# Mutating a nanobody against the pyruvate dehydrogenase protein X component

Target sequence, from the pyruvate dehydrogenase protein X component: GSSGSSGIKILMPSLSPTMEEGNIVKWLKKEGEAVSAGDALCEIETDKAVVTLDASDDGILAKIVVEEGSKNIRLGSLIGLIVEEGEDWKHVSGPSSG

Starting nanobody sequence: QVQLQESGGGLVQPGGSLRLSCAASGLIISNNIMSWYRQAPGKERELVATTNLEGIPPQYADSVKGRFTISRDNAKNTVSLQMNSLKPEDTAVYYCNLLDLSSERWSSYWGQGTQVTVSS

Computed backbone of the complex, before any changes:
């Protein structure tokens, strides 16, 4: 086996028991940017509210999996990856896409 | 234990084609993200292509768009990179990468690499 990076998944949060999807309005952190627990990661639009998704852990935002402007993202879907401090984040990120 | 094994590299003339393959063992690739990276001598490793999750279109580096196609075969637990219209600047070691999303945390794994040389 080959070793690589590891870390924490960022999932579309469950903000309401009746909502099955959310829209990513805007990412508030960039790939490669340090993240502390409690930092705002992105703005998610639900029914008629826009809510920030805050980081639960320290690390570096290594990959944005679901880009801003994406709509109808099911709850629990993977939207990003955080790598632990000291890990090489560059080898996790994919090409930027709009 | 997760292992990735690349194959299909070699020497090819400009304008030629090669098909790289990456066989995974130790986990099933169907719910994970597979990518190809490359590294030319003296340069940093760069992303070439990524599958994304099933149902989401693959993504490519601008330098290879229209020439390279990434595909997966879940039955064989492999990912492939079809490389057409090869140019000397495509010369590099190509590495298979897997992002394992099966557990609460994600992990990544790398293959050993396969050499692609484009030269007349």
């Amino acid at each position: 086996g080959s070793s690589g990076s590891s870390g924490i998944k960022i999932l579309m949060p469950s903000l309401s028991p009746t909502m099955e999807e959310g829209n990513i309005v805007k990412w508030l952190k960039k790939e490669g940017e340090a993240v502390s627990a409690g930092d705002a990661l992105c703005e998610i639009e639900t029914d008629k509210a826009v809510v920030t998704l805050d980081a639960s852990d320290d690390g570096i935002l290594a990959k944005i999996v679901v880009e801003e402007g994406s709509k109808n993202i099911r709850l629990g879907s993977l939207i990003g990856l955080i790598v632990e401090e000291g890990e090489d984040w560059k080898h996790v990120s994919g090409p930027s896409s709009g | 234990q997760v292992q990735l094994q690349e194959s299909g590299g070699g020497l090819v003339q400009p304008g030629g084609s090669l098909r790289l393959s990456c066989a995974a063992s130790g986990l099933i690739i169907s719910n994970n993200i597979m990518s190809w990276y490359r590294q030319a001598p003296g340069k940093e490793r760069e992303l070439v292509a990524t599958t994304n999750l099933e149902g989401i279109p693959p993504q490519y580096a601008d330098s290879v768009k229209g020439r390279f196609t990434i595909s997966r075969d879940n039955a064989k637990n492999t990912v492939s990179l079809q490389m057409n219209s090869l140019k000397p600047e495509d010369t590099a070691v190509y590495y298979c990468n897997l992002l394992d999303l099966s557990s609460e945390r994600w992990s990544s794994y790398w293959g050993q690499g396969t050499q692609v040389t484009v030269s007349s």

All structures and outcomes here were computed predictions, and none was measured at the bench. Residues are numbered sequentially along each chain, without an antibody numbering scheme.

The site combined two target strands, Ser6 to Lys9 and Leu81 to Val83, with nearby loops and both ends of the chain. The binder's CDR3 loop ran along the first strand, with hydrogen bonds from Leu101 and Ser103 to target Lys9 and from Ser108 to target Gly4 and Ser5. Binder Trp106 lay against both strands. Binder Arg105 and Glu44 formed salt bridges with target Glu84 and Lys90, respectively.

At each step a script mutated the template, meaning the best design so far, which was initially the starting nanobody.

## CDR3 along the target's strands

Step 1 changed Ser103 to Arg, Arg105 to Ser and Ser107 to Asn in CDR3, and scored below the template. Arg105 had packed on target Gly7 and paired with Glu84, a salt bridge that serine cannot make. That loss was a plausible cause, but the variant had no reliable placement, and the mutations could not be separated.

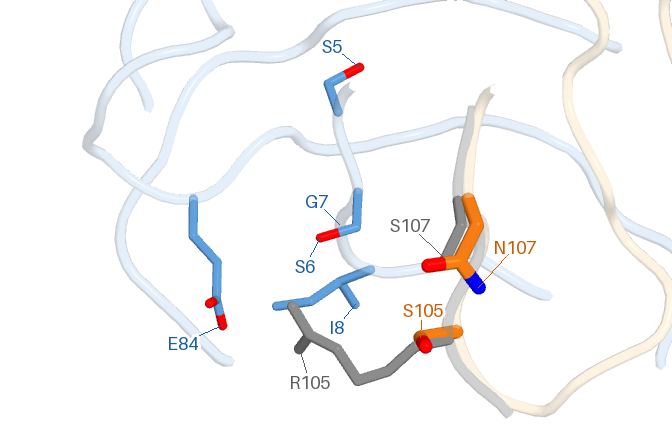
Arg105 to Ser and Ser107 to Asn, with old side chains gray, new ones orange, and target residues including Ser6, Gly7 and Glu84 blue. Here and below, any dashes link polar atoms that lie close in one sampled model; only those that persist from model to model count as bonds in the text.

Step 2 combined Thr50 to Tyr in CDR2 with Leu99 to Phe and Trp106 to Phe in CDR3. The modelled interaction got weaker, with no dependable pose. Thr50 had made no steady contact, while Leu99 had rested on target Lys63 and Leu81. Trp106 had hydrogen-bonded to the backbone of target Ile8 and Ile82, and phenylalanine's smaller ring, lacking an NH, probably replaced it poorly.

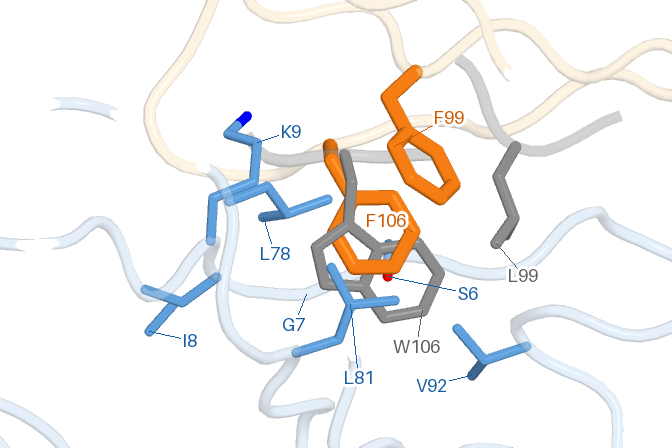
Trp106 to Phe and Leu99 to Phe near target Ile8, Leu78, Leu81 and Val92.

In step 3, Leu101 to Phe, Trp106 to Gly and Ser107 to Asp made binding less likely, by the model. Leu101 had packed against target Leu78, and Ser107 had only grazed Ser5 and Ser6. Removing the tryptophan ring was the obvious suspect, though no clear pose emerged to support that.

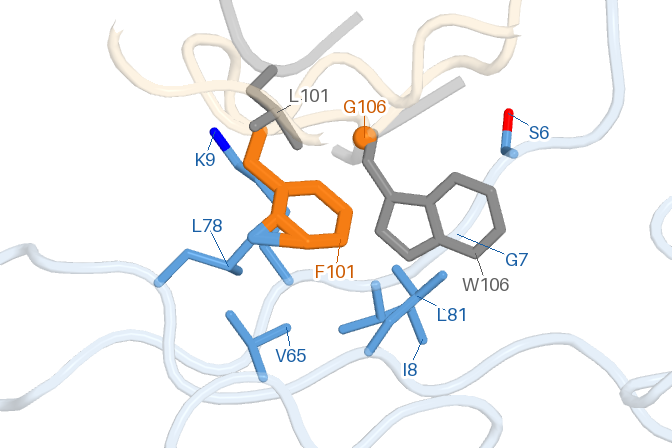
Trp106 to Gly and Leu101 to Phe beside target Ile8, Lys9, Leu78 and Leu81.

Step 4, Tyr109 to His at the end of CDR3, scored level with the template and was not kept. Tyrosine had brushed target Ser2, and histidine brushed Ser2, Ser3 and Gly4. Neither ring seemed to contribute much.

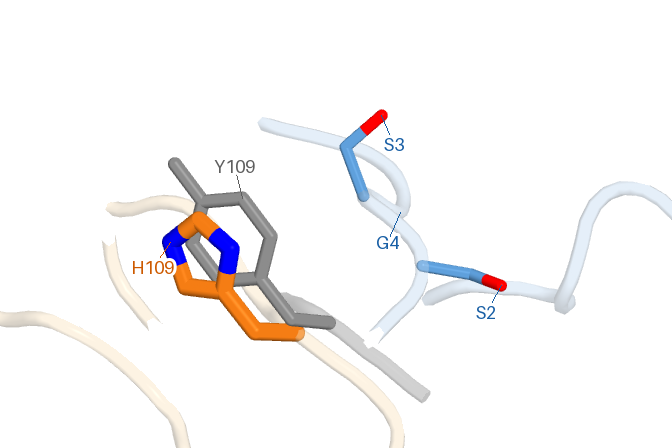
Tyr109 to His beside target Ser2, Ser3 and Gly4.

Step 5 introduced Leu99 to Phe, Leu101 to Phe and Ser108 to Phe, and the modelled interaction weakened. Ser108 had paired its backbone with target Gly4 and Ser5, while the leucines had met target Leu81 and Leu78. The larger rings may have crowded this close fit, although their placement was uncertain.

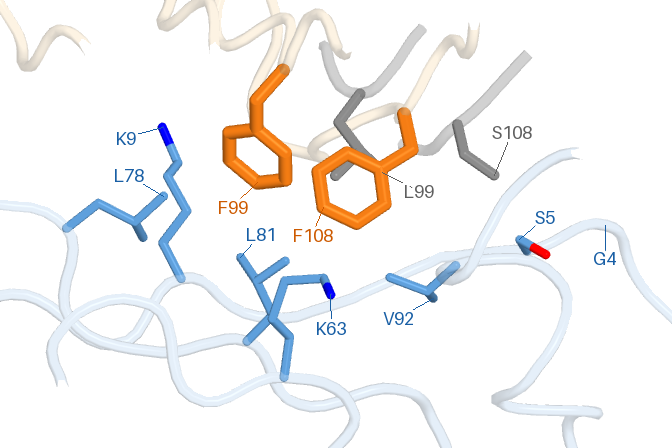
Ser108 to Phe and Leu99 to Phe with target Gly4, Ser5, Lys63 and Leu81.

Step 6 changed Gln59 to Thr in CDR2, with Ser103 to Ala and Tyr109 to Asn in CDR3, and scored above the template. Ala103 kept the hydrogen bond to target Lys9, which ran through backbone and needed no serine hydroxyl. Asn109 still grazed target Ser2, and Thr59 gave up a faint contact with Glu67. Elsewhere, binder Leu53 gained packing on target Val65. No single mutation could be credited, and all three entered the template.

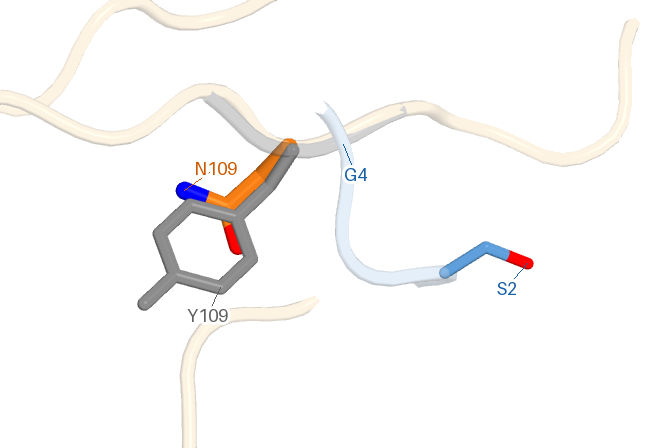
Tyr109 to Asn near target Ser2 and Gly4.

## CDR3 and the neighbouring CDR2

Step 7 made Leu53 to Asp in CDR2, with Glu104 to Ala and Arg105 to Thr in CDR3. It scored far below the template and could not be placed with confidence. Aspartate put a charge where leucine had met hydrophobic target Val65 and Leu78, and threonine could not form the Glu84 salt bridge. Either could have hurt, as could losing Glu104 near target Lys9.

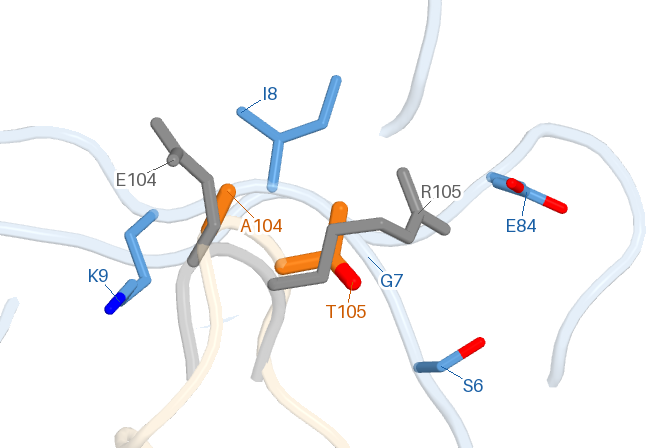
Arg105 to Thr and Glu104 to Ala with target Gly7, Lys9 and Glu84.

Step 8 was Trp106 to Gly alone, and the modelled interaction became far weaker. Tryptophan had covered target Ser5 to Lys9, Leu81 to Val83 and Val92; with glycine, no convincing pose remained. This isolated the indole, which combines a broad hydrophobic face with a hydrogen bond donor, as a likely anchor.

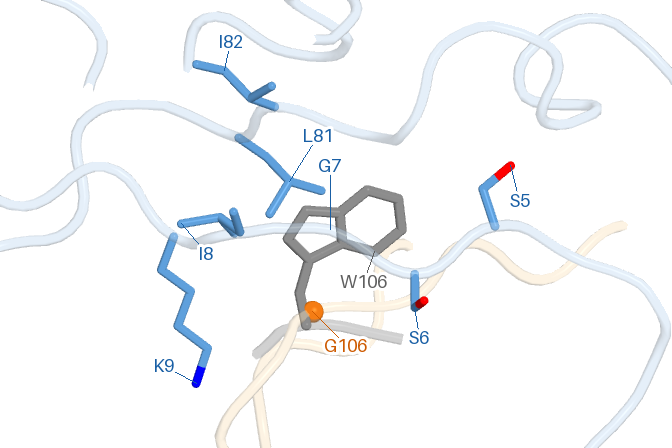
Trp106 to Gly among target Ser5 to Lys9, Leu81 and Ile82.

With Leu101 to Phe, Glu104 to Tyr and Trp106 to Phe, step 9 scored below the template. The original residues had met target Leu78, Lys9 and both strands, but the new contacts could not be trusted. As in step 2, a smaller aromatic at 106 may have been insufficient, though it was never tried alone.

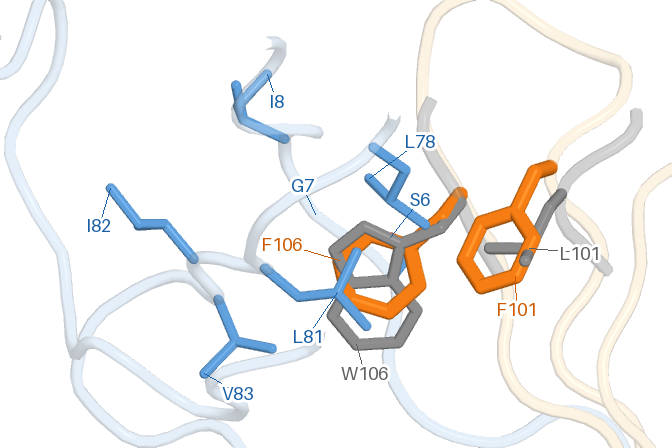
Trp106 to Phe and Leu101 to Phe near target Ile8, Leu78 and Leu81 to Val83.

Step 10 brought Leu53 to Val, Asn97 to Asp and Arg105 to Leu, leaving the design far less likely to bind, by the model. Asn97, at the base of CDR3, had no steady target contact. Valine shortened the side chain that had reached target Val65, and leucine offered Glu84 no charge. Without a settled pose, these remained possible explanations only.

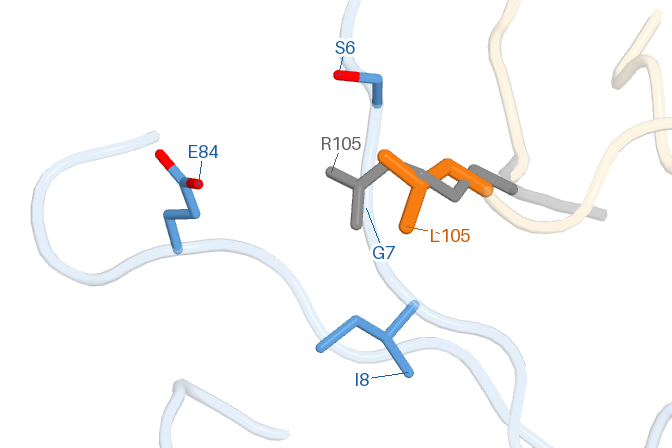
Arg105 to Leu beside target Ser6, Gly7, Ile8 and Glu84.

Step 11, Ser108 to His, scored far below the template. Serine had hydrogen-bonded to the backbone of target Gly4 and Ser5, whereas the variant found no reliable pose. Backbone pairing holds chains close together, so a ring here probably lacked room, consistent with step 5.

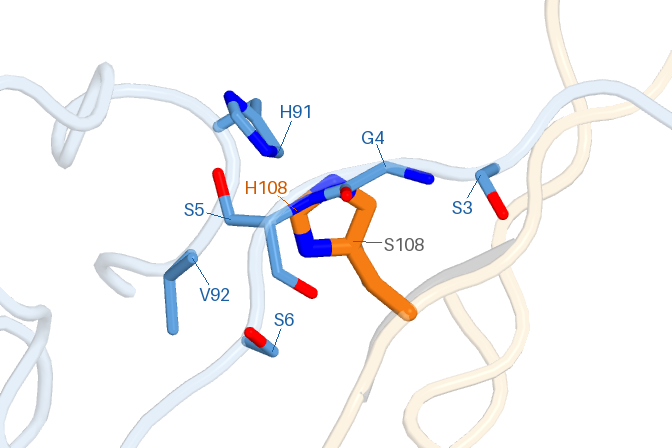
Ser108 to His, laid onto the template's pose, near target Gly4, Ser5, His91 and Val92.

Step 12 changed Leu99 to Gly, Ser102 to Pro and Arg105 to Gly, and the modelled interaction got much weaker. In this template Leu99 and Ser102 touched the target only lightly, while Arg105 still paired with Glu84. Besides removing that bridge, the glycines and proline may have reshaped CDR3, whose placement became uncertain.

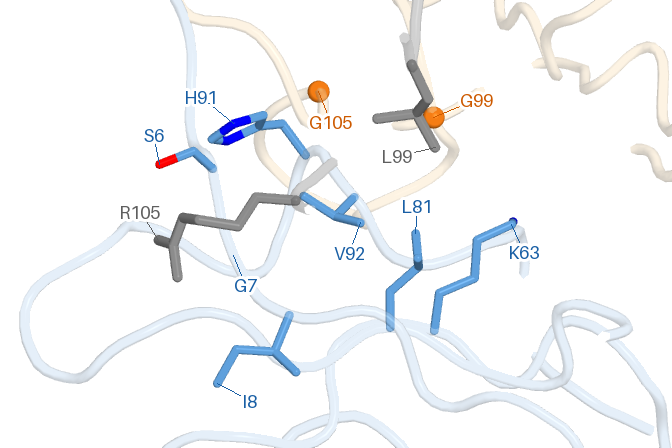
Arg105 to Gly and Leu99 to Gly, laid onto the template's pose, with target Gly7, Lys63, Leu81 and Val92.

In step 13, Ile56 to Trp in CDR2, with Ser102 to Ile and Ser107 to Ala in CDR3, scored below the template. The old residues had merely skimmed the target, at Val65, Lys9, Ser5 and Ser6, and the variant had no dependable pose. The contacts did not explain the drop.

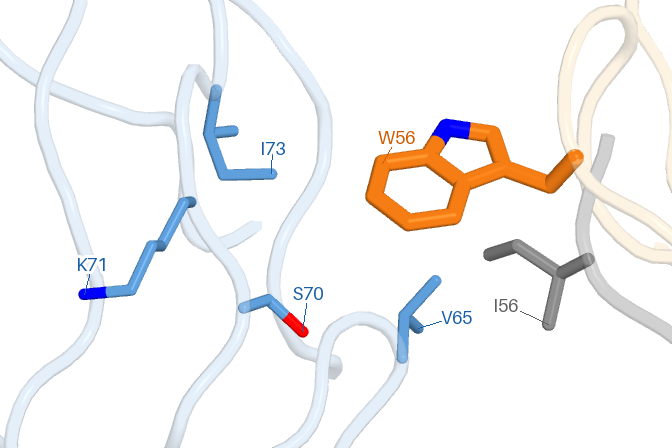
Ile56 to Trp near target Val65, Ser70, Lys71 and Ile73.

Step 14, Glu54 to Pro in CDR2, left the modelled interaction about the same. Neither residue made steady contact with the target, and the template was retained.

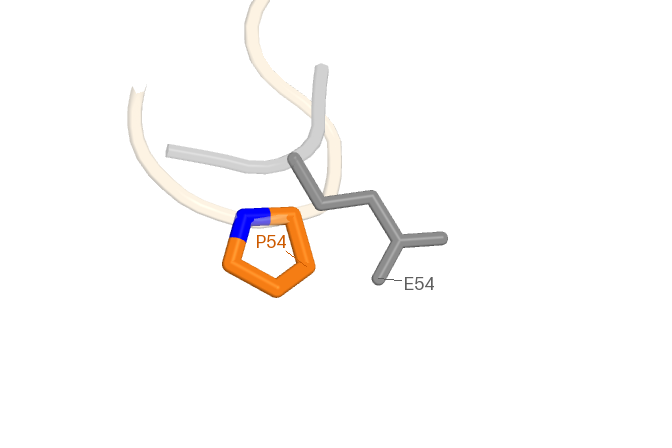
Glu54 to Pro, with no target residue close enough to draw.

Step 15 combined Leu99 to Phe, Leu101 to Phe and Trp106 to Leu, and binding became far less likely, by the model. Leucine is hydrophobic but lacks the reach and ring NH that tryptophan had offered the target strands. The phenylalanines may also have contributed to the loss of a clear pose.

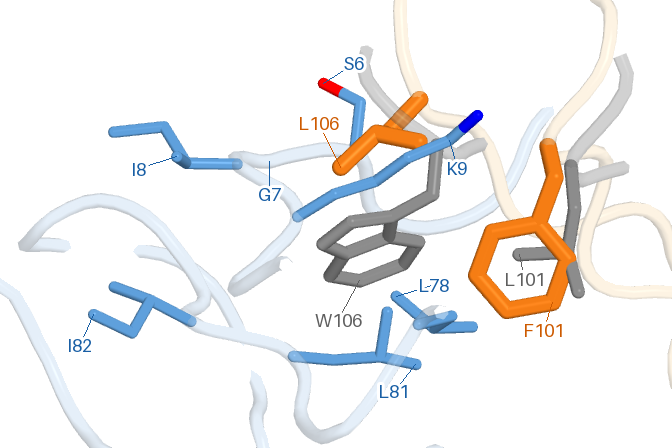
Trp106 to Leu and Leu101 to Phe, laid onto the template's pose, beside target Ile8, Leu78, Leu81 and Ile82.

## The CDR loops and the ends of the target chain

Step 16 changed Asn52 to Asp and Glu54 to Pro in CDR2, with Ser108 to Asn in CDR3. The modelled interaction got stronger, and this design became the template. Asn52 had hardly reached target Lys63, but Asp52 packed on Pro95 and hydrogen-bonded to Ser96, whose hydroxyl and backbone NH suit a carboxylate. Asn108 kept the bonds to target Gly4 and Ser5, and Pro54 made no steady contact.

Binder Ile33, Tyr37 and Arg45 also gained contacts with target Pro95, Ser93 and His91, respectively, while Leu53 left target Val65. A closer hold on the target's C-terminal tail probably explained the gain, although Asp52 was never tested alone.

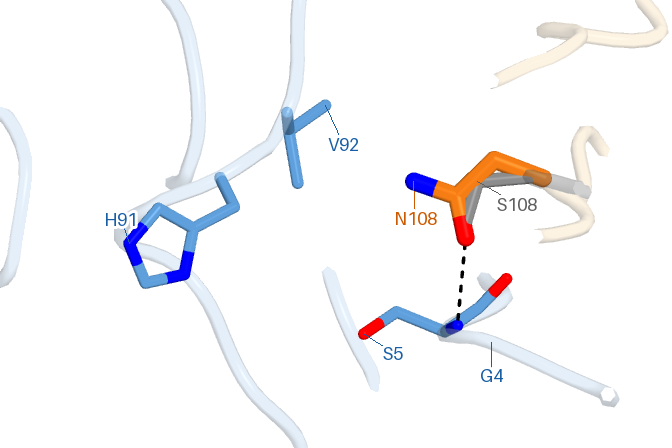
Ser108 to Asn with target Gly4, Ser5, His91 and Val92.

Step 17 made Ile56 to Ser, Trp106 to Leu and Asn108 to Tyr, and scored far below the template. Ile56 had only grazed target Ser96. Removing the indole from the strands and adding a ring beside target Ser5 echoed steps 8 and 11, and either might explain why no credible pose remained.

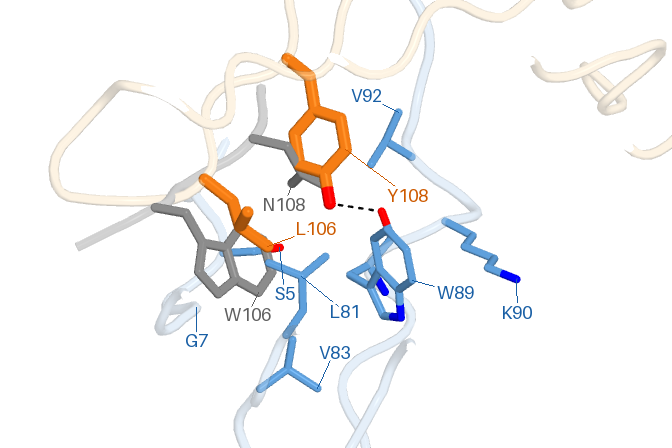
Trp106 to Leu and Asn108 to Tyr near target Ser5, Gly7, Leu81, Val83 and Val92.

After Glu104 to Gly in step 18, the design was far less likely to bind, by the model. Glu104 had made only glancing contact with target Lys9, too little to explain the result, and the variant's placement was uncertain. Glycine may have loosened CDR3, or the negative charge may have mattered, since alanine and tyrosine here had also appeared in lower-scoring designs.

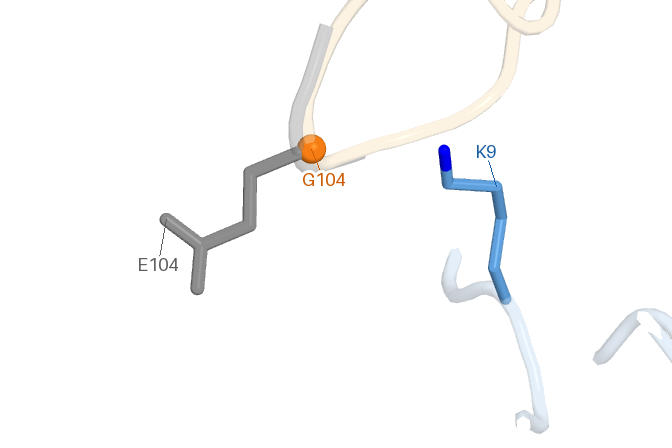
Glu104 to Gly beside target Lys9.

Step 19, Asn31 to Ile in CDR1, scored above the template and was kept. Neither residue steadily touched the target, but binder Asp52 gained packing on target Ser96. The effect was presumably indirect, perhaps through the seating of neighbouring loops.

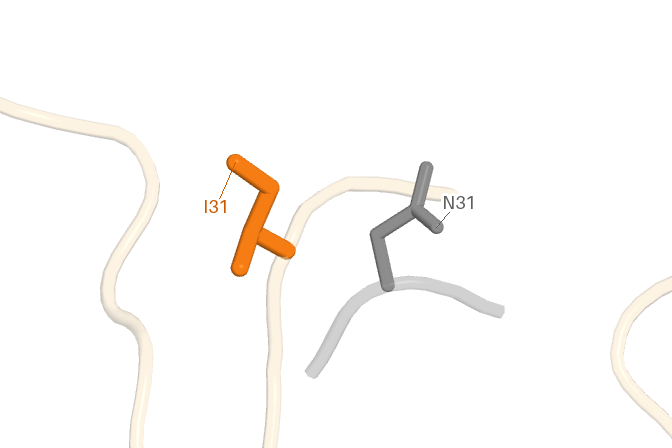
Asn31 to Ile, with no target residue near enough to draw.

## The whole interface

The best design came from step 19. It carried Asn31 to Ile, Asn52 to Asp, Glu54 to Pro, Gln59 to Thr, Ser103 to Ala, Ser108 to Asn and Tyr109 to Asn. It scored far above the starting nanobody, with a confidently predicted interface.

Final sequence: QVQLQESGGGLVQPGGSLRLSCAASGLIISINIMSWYRQAPGKERELVATTDLPGIPPTYADSVKGRFTISRDNAKNTVSLQMNSLKPEDTAVYYCNLLDLSAERWSNNWGQGTQVTVSS

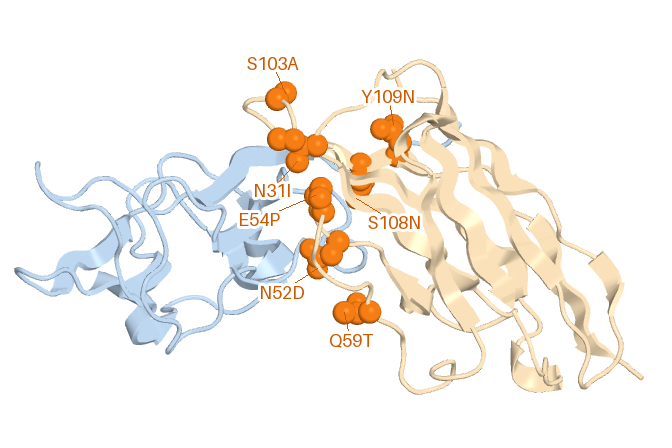
The final complex, with the target pale blue, the binder pale orange and side chains that differ from the start as orange spheres.

The predictions favored a CDR3 bonded along the target's N-terminal strand, anchored by tryptophan at 106, with a small polar residue, serine or asparagine, at 108. They also favored keeping Glu104 despite its faint contact. Binder Arg105 opposite target Glu84, and leucines at 99 and 101 against target Leu81 and Leu78, appeared preferable too, though these were only mutated in combinations.

Along the target's C-terminal tail, the favored design offered hydrogen bond partners, Asp52 for target Ser96 and Ser35 and Tyr37 for target Ser93. Its hydrophobic Ile33 and Leu53 met target Pro95, while framework Glu44 and Trp110 met target Lys90 and His91. Binder positions 54 and 109 tolerated the substitutions tried. The predictions argued against shrinking Trp106, placing a ring at 108 or glycine at 104, and, less directly, against removing the charge at 105 or enlarging the leucines at 99 and 101.